# Side-chain changes in a minibinder against a CoxG family protein

Target, a CoxG family protein from Actinomycetes: MTAFTASREAHAVVDAPREAIWAVLTDPPRLASLVPFLRTIEAVDEHHWRWEMSGLKVAGLDIAPTFTERMELTPPERLEFHHEPPAGVTERAGVTGWYELTALEPAADGTERTALATGLDITVELPLPGLARRTVETTMRGVIAQMGDRFAANLLRELGLPPGSAA

Starting binder, 81 residues: DKKLLAKLLQAALDFAELNNIDIDVSFDEDEEKFDFKITGKNDDIARELFDEIVDVGKELGFSHSEIKKILQKMIDKYKSR

The two are predicted to dock like this:
Amino acid sequence: MTAFTASREAHAVVDAPREAIWAVLTDPPRLASLVPFLRTIEAVDEHHWRWEMSGLKVAGLDIAPTFTERMELTPPERLEFHHEPPAGVTERAGVTGWYELTALEPAADGTERTALATGLDITVELPLPGLARRTVETTMRGVIAQMGDRFAANLLRELGLPPGSAA
Amino acid sequence: DKKLLAKLLQAALDFAELNNIDIDVSFDEDEEKFDFKITGKNDDIARELFDEIVDVGKELGFSHSEIKKILQKMIDKYKSR
Repeated sequence: MTAFTASREAHAVVDAPREAIWAVLTDPPRLASLVPFLRTIEAVDEHHWRWEMSGLKVAGLDIAPTFTERMELTPPERLEFHHEPPAGVTERAGVTGWYELTALEPAADGTERTALATGLDITVELPLPGLARRTVETTMRGVIAQMGDRFAANLLRELGLPPGSAA
Repeated sequence: DKKLLAKLLQAALDFAELNNIDIDVSFDEDEEKFDFKITGKNDDIARELFDEIVDVGKELGFSHSEIKKILQKMIDKYKSR
């Protein structure tokens, strides 16, 4: 098993109040419905969400990782998480990341706007040699970018916003 | 070692499928080069992947002819999907 990592940062201005975005990001069933390749998110205790993926392919491998994240919430502005498996359980994937929401001055027509920022560091263990690192991590960057684009489109739709309305 | 190269190439083809990428390859036998014709979403990443896979094949000790054979077989299969 070799650990492979990829990172992504993204920024957007969304034509929605911060509280509406926060409500989506902190509701596990809603969030799960918006993220590609995600089957479920379950709040398993006060601080931990268990994420279950499906339909994901990396390096010719079909993988469906399950990973448990410790969630740190600062409502309504910041969501942080890092990988924290249950005691005695091995999990071969995990994410360290954050979402940050900043309320902006409304547009001239009164439309509420929010600056959304996110950063993710994703780690996956795969039965591949270190020689494959560049290729696997390049693939991971591409998959994460595709997932991020689809999530962004899904989030806008969930908020009742037109496609491409975020900047 | 052929299994590794095939796995990496399959990963690149899975990425191509996810992004609706059209791919073709041509071979320069005199200069021992591969020319990838790649169009679609994120085709810059796809180009990076195929270039890296050729480099891995050379690092593993495969000849140009051996890499060509594997690439042609798997890309032809992809194109017929």

The site centers on a target helix that includes Leu131 through Arg150, together with the loop before it and the segment from Lys57 to Gly60. Helices 1 and 2 of the binder face this surface, making mostly nonpolar contacts, while binder Glu48 and Glu52 form salt bridges with target Arg141 and Arg134, respectively.

All structures and binding effects are predictions from modelled interfaces, not measurements. Each trial alters the template, meaning the best design up to that point, and is compared with it.

## 1. E48F

E48F, in binder helix 2, ranks worse. The glutamate rests against target Thr138 and pairs with Arg141, whereas phenylalanine offers bulk without a complementary charge. The variant cannot be placed reliably on the target, so its contacts are unknown, and the template stands.

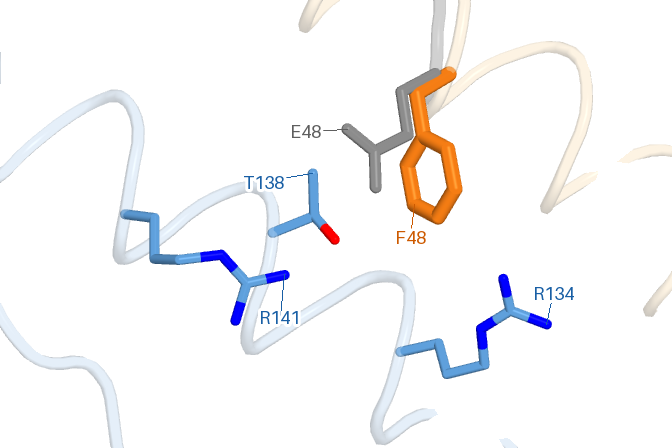
E48F near target Arg134, Thr138 and Arg141, with the old side chain gray, the new one orange and target residues blue. Each close-up shows one of several predicted models, with close polar atoms joined by dashes; the description keeps to bonds found in a majority of the models.

## 2. H64Y

With H64Y, in binder helix 3, predicted affinity is essentially unchanged. Neither histidine nor tyrosine makes lasting contact with the target. Binder Ile45 loses its contact with target Gly142 at no evident cost, and the change is not kept.

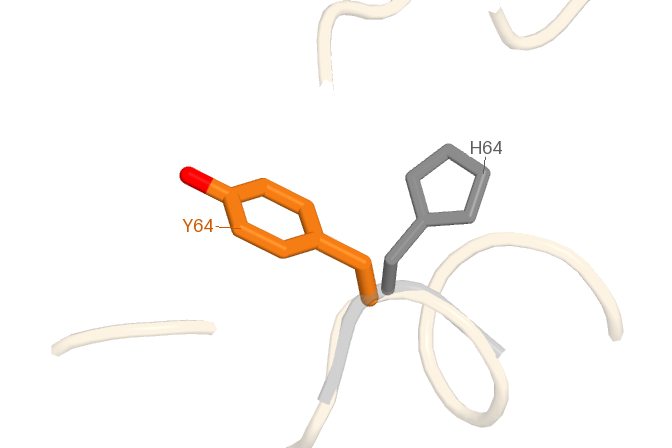
H64Y, with no target residue close enough to be drawn.

## 3. A11R/E52Q/E59I

A11R/E52Q/E59I is strongly disfavored by the calculation. In the template, helix 1 residue Ala11 touches target Ala59. On helix 2, Glu52 pairs with target Arg134 and hydrogen-bonds to Thr138, while Glu59 only grazes target Leu131. The variant has no dependable binding geometry and is dropped. A bulky charge at position 11 or a lost salt bridge could be responsible, but the effects cannot be separated.

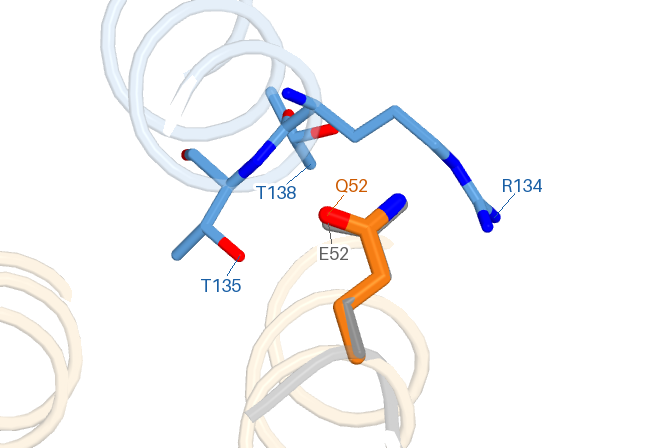
E52Q near target Arg134, Thr135 and Thr138, with the variant laid onto the template's pose.

## 4. E52F

Predicted binding is much weaker with E52F. Phenylalanine can reproduce neither the glutamate's salt bridge to target Arg134 nor its hydrogen bond to Thr138, and no reliable pose emerges. A large nonpolar ring probably suits this polar patch poorly, and binder Glu52 stays.

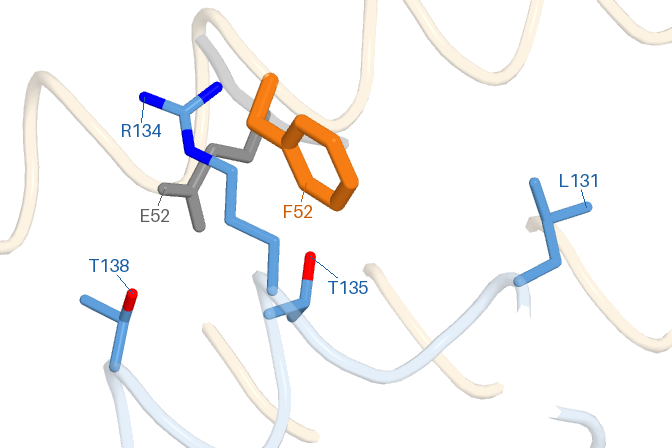
E52F near target Leu131, Arg134, Thr135 and Thr138.

## 5. D14S/E48R/V56R

The combination D14S/E48R/V56R ranks below the template. Binder Asp14, in helix 1, originally brushes target Lys57, Glu48 pairs with Arg141, and Val56, in helix 2, lies against Leu131. The new arginines might bring charge repulsion near Arg141 and disturb the nonpolar contact at Leu131. With the pose uncertain and the changes made together, neither explanation is established, and the variant is discarded.

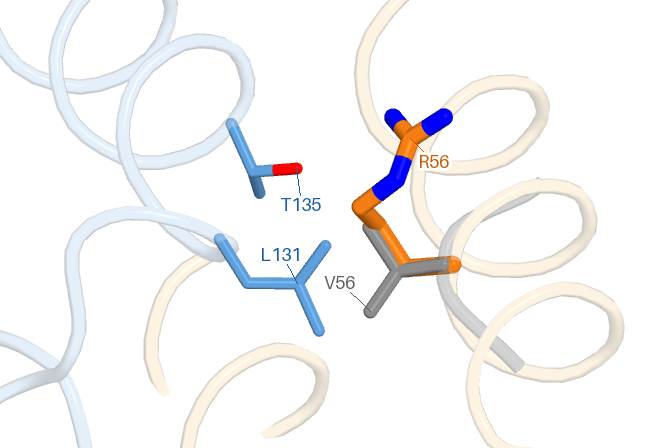
V56R near target Leu131 and Thr135.

## 6. L49I

L49I, in binder helix 2, brings a large increase in predicted affinity. Leucine contacts target Thr135, Thr138 and Thr139, and isoleucine keeps only the latter two. On helix 1, however, binder Gln10 now meets target Ala59, and Asp14 hydrogen-bonds to the backbone of Ala59 and Gly60. Isoleucine branches closer to the main chain, which may let the binder settle nearer that target loop. This variant becomes the template.

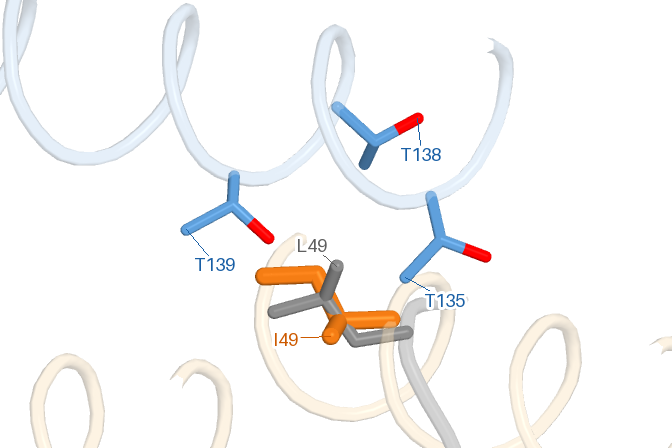
L49I near target Thr135, Thr138 and Thr139.

## 7. E48I

The calculation disfavors E48I. Isoleucine gives up the salt bridge to target Arg141 and hardly reaches Thr138. A new contact between binder Gln10 and target Gly60 does not make up the difference. Glu48 is retained, its charge and reach apparently better suited to this spot.

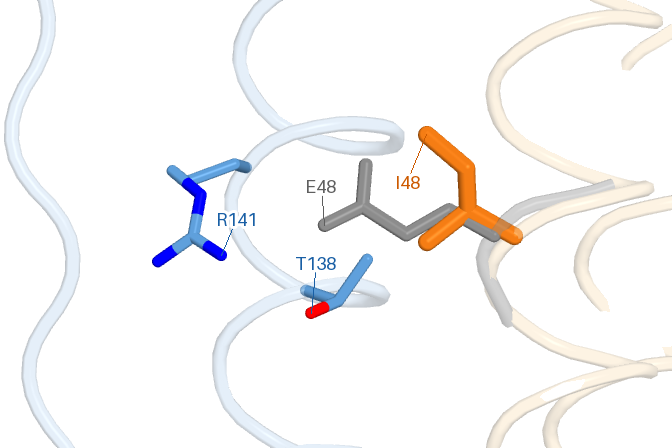
E48I near target Thr138 and Arg141.

## 8. A11L/I45V/E48F

For A11L/I45V/E48F, predicted affinity decreases. Binder Leu11 extends beyond target Ala59 to Val58, Val136 and Thr139. Helix 1 also gains contacts from Lys7 to target Leu128 and from Phe15 to Thr139, plus a hydrogen bond from Asn19 to Gln146.

Helix 2 meanwhile loses ground: the shorter Val45 only skims target Gly142, Phe48 makes no persistent contact, and Ile49 and Glu52 both let go of Thr138. These losses may outweigh the gains, but no single change can be blamed. None is carried forward.

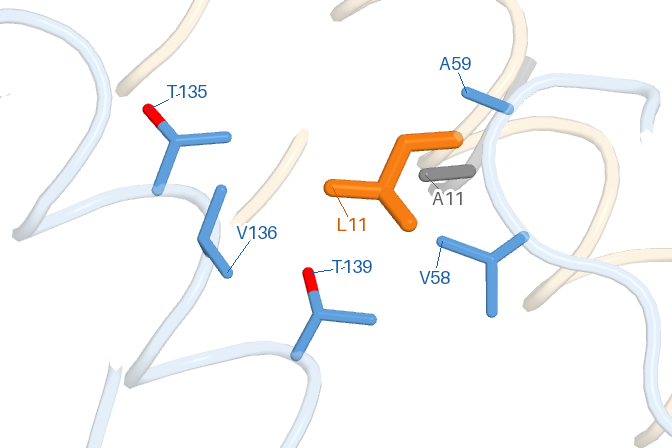
A11L near target Val58, Ala59, Thr135, Val136 and Thr139.

## 9. A11M

A11M is predicted to stabilize the complex substantially. Where alanine touches only target Ala59, methionine also reaches Thr135, Val136 and Thr139, and binder Phe15 gains contact with Thr139. The long, flexible, nonpolar side chain appears to fill space left empty between the target's loop and helix. Met11 joins Ile49 in the template.

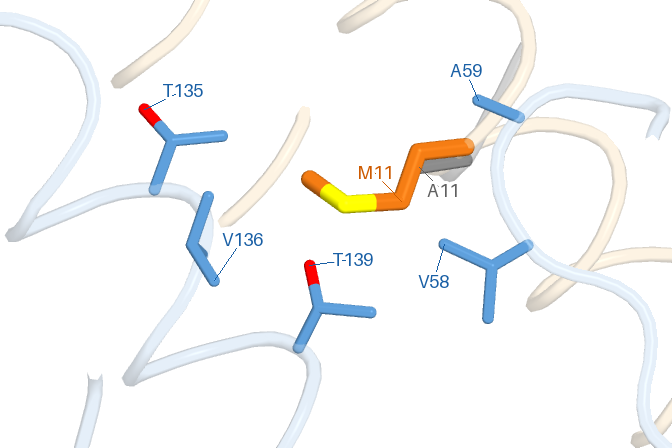
A11M near target Val58, Ala59, Thr135, Val136 and Thr139.

## 10. E48P

E48P ranks far worse. In this template binder Glu48 leans on target Thr138, a contact that proline does not maintain. Binder Phe15 also parts from target Thr139, and binder Glu59 from Leu131. Proline lacks the backbone NH used in helical hydrogen bonding, so distortion of helix 2 is a plausible cause. The change is rejected.

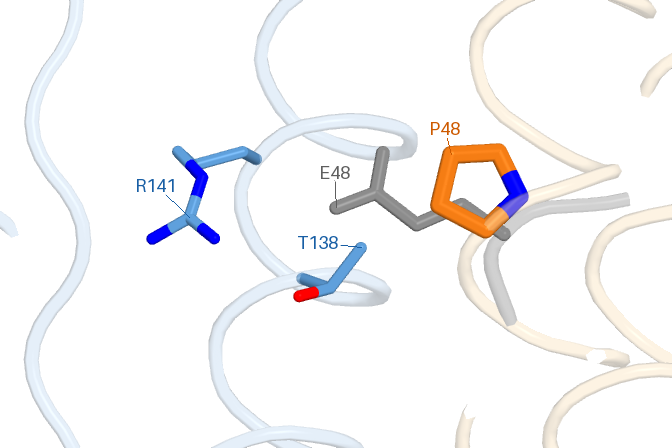
E48P near target Thr138 and Arg141.

## 11. M11A/I23F/F62L

With M11A/I23F/F62L, predicted binding is far weaker. Binder Ala11 keeps only target Ala59, giving up Thr135, Val136 and Thr139. Phe15 also loses Thr139, although Leu8 gains Thr135. Binder positions 23, in strand 1, and 62, in a loop, have no stable target contact before or after. The result is consistent with undoing trial 9, though effects on the binder's fold may contribute. The template is kept.

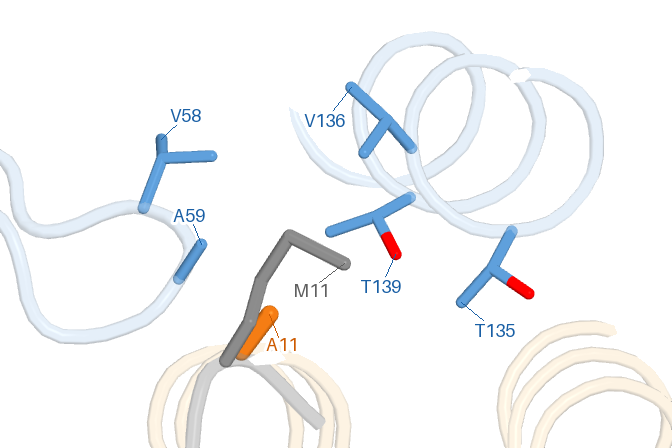
M11A near target Val58, Ala59, Thr135, Val136 and Thr139.

## 12. E52N

E52N ranks about level with the template. Asparagine loses the salt bridge to target Arg134 and the interactions with Thr138, but it hydrogen-bonds to Arg134 and still lies against that residue and Thr135. Binder Leu8 also gains contact with Thr135. A neutral polar group thus seems sufficient here, at least in this template. With no advantage to the change, Glu52 remains.

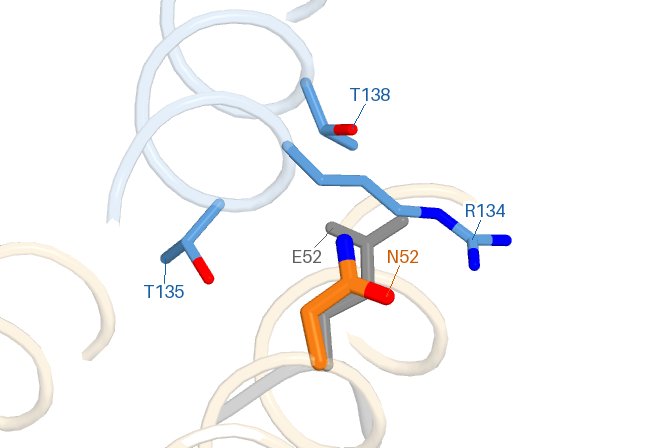
E52N near target Arg134, Thr135 and Thr138.

## 13. E59K

The calculation is indifferent to E59K, in binder helix 2. Both side chains contact target Leu131, presumably through their aliphatic portions, which would explain why reversing the charge matters little. The change is not adopted.

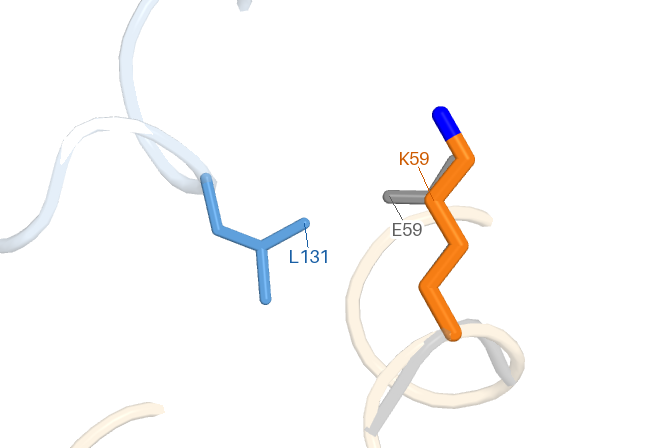
E59K beside target Leu131.

## 14. I53Y

I53Y, also in helix 2, is predicted to destabilize the complex. Binder Ile53 sits against target Thr135, which tyrosine scarcely reaches despite its size. The polar-tipped ring may fit poorly where a compact aliphatic group sat, so isoleucine stays.

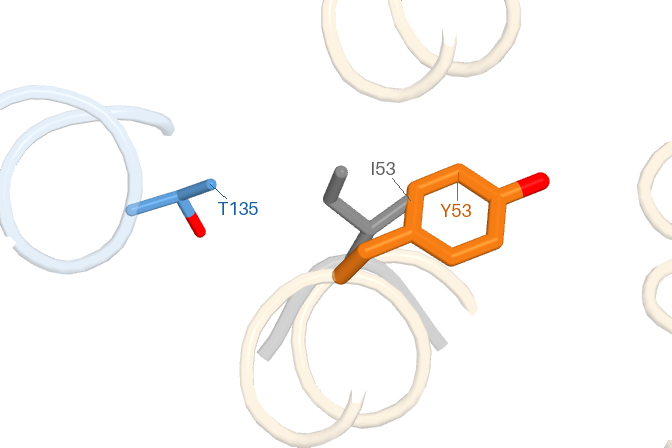
I53Y beside target Thr135.

## 15. K7I/L9V/N42Y

Predicted affinity increases with K7I/L9V/N42Y. In binder helix 1, position 7 still only grazes target Ala59 and Leu128, and position 9 still makes no lasting contact. In the loop before helix 2, Asn42 hardly meets target Gln146, whereas Tyr42 lies against Ala145 and Gln146 and hydrogen-bonds to Asp149.

Elsewhere, binder Leu8 gains target Thr135, and Glu17 forms a salt bridge with Lys57. Binder Met11, Phe15 and Leu18 lose target Ala59, Thr139 and Val143, respectively. The tyrosine's ring and hydroxyl offer a plausible explanation for the gain, but N42Y is not tested alone. All three changes enter the template.

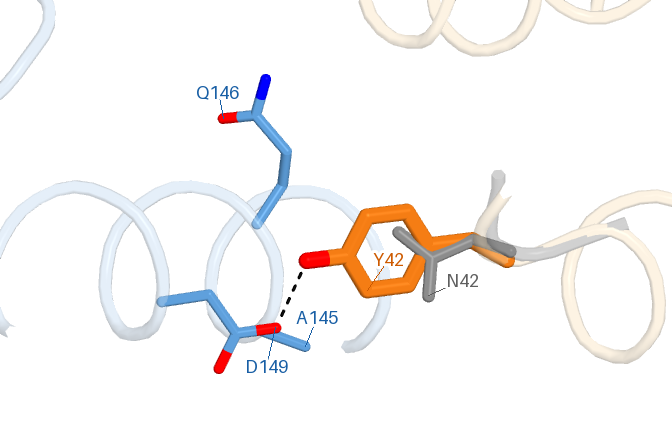
N42Y near target Ala145, Gln146 and Asp149.

## 16. I53V

I53V leaves predicted binding about the same. The shorter valine makes only marginal contact with target Thr135, and binder Met11 loses its contact with that residue. Since tyrosine also loosens the Thr135 contact yet ranks worse, contacts alone do not explain the outcomes at position 53. Compact, nonpolar character may matter more. Ile53 is retained.

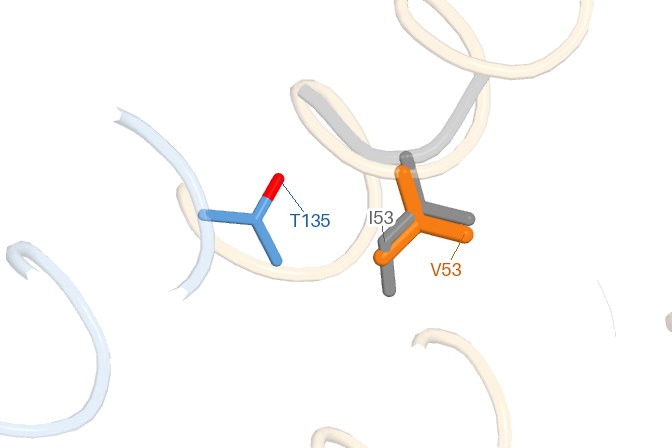
I53V beside target Thr135.

## 17. L4M/I45M/I53T

L4M/I45M/I53T is disfavored by the calculation. Binder Met4, in helix 1, adds target Leu128 to the existing Pro129 contact, and Met45 adds Arg141 to Gly142. Thr53, however, only brushes target Thr135, and binder Leu8 loses it. A hydroxyl at the previously nonpolar position 53 may be costly, although the methionines could also contribute. The template stands.

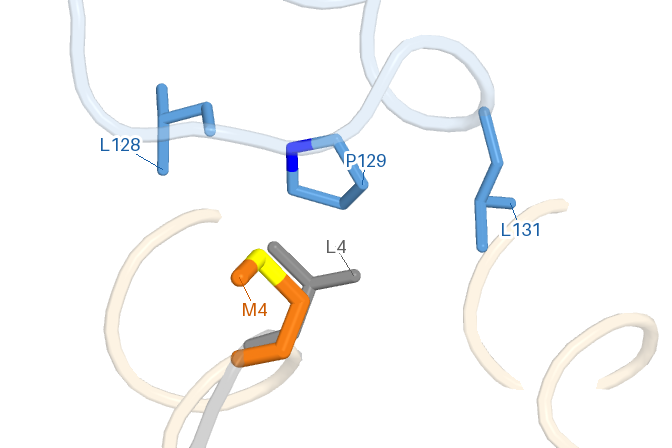
L4M near target Leu128, Pro129 and Leu131.

## Final design

The best design overall comes from trial 15 and carries K7I/L9V/A11M/N42Y/L49I. It ranks far better than the starting binder, and its interface is predicted with confidence.

Final sequence: DKKLLAILVQMALDFAELNNIDIDVSFDEDEEKFDFKITGKYDDIAREIFDEIVDVGKELGFSHSEIKKILQKMIDKYKSR

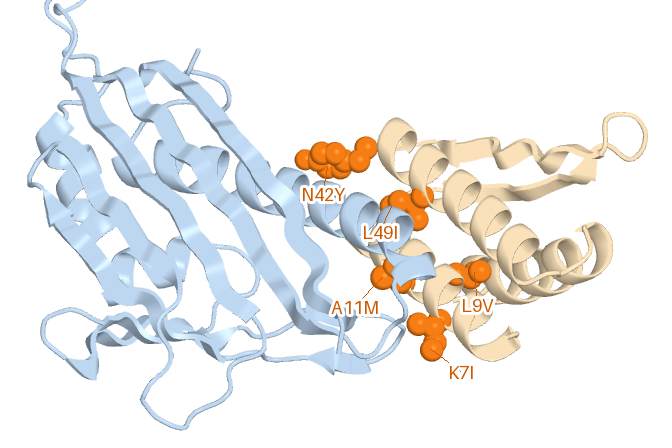
The final complex, with the target pale blue, the binder pale orange and side chains that differ from the start as orange spheres.

## What the target asks of a binder

The predictions favor nonpolar side chains along the target helix. The clearest preferences are methionine over alanine at binder position 11, reaching target Thr135, Val136 and Thr139, and isoleucine over leucine at 49, against Thr138 and Thr139. Position 53 suits isoleucine or valine. Binder Leu4, Leu8, Phe15, Leu18, Ile45, Val56 and Leu60 complete the modelled nonpolar face, though none is varied alone.

Polar groups border this face. The calculation favors glutamate at binder position 48, near target Arg141, and accepts glutamate or asparagine at 52, near Arg134. In the final model, binder Asp14 hydrogen-bonds to the backbone of target Ala59 and Gly60, Glu17 pairs with Lys57, and Tyr42, introduced in a favored combination, reaches Asp149. Binder position 59 tolerates either charge, and the one change at 64 has little effect.

The predictions argue against phenylalanine, isoleucine or proline at binder position 48, phenylalanine at 52 and tyrosine at 53. Arginine at 11, 48 or 56 and threonine at 53 also warrant caution, although they appear only in disfavored combinations.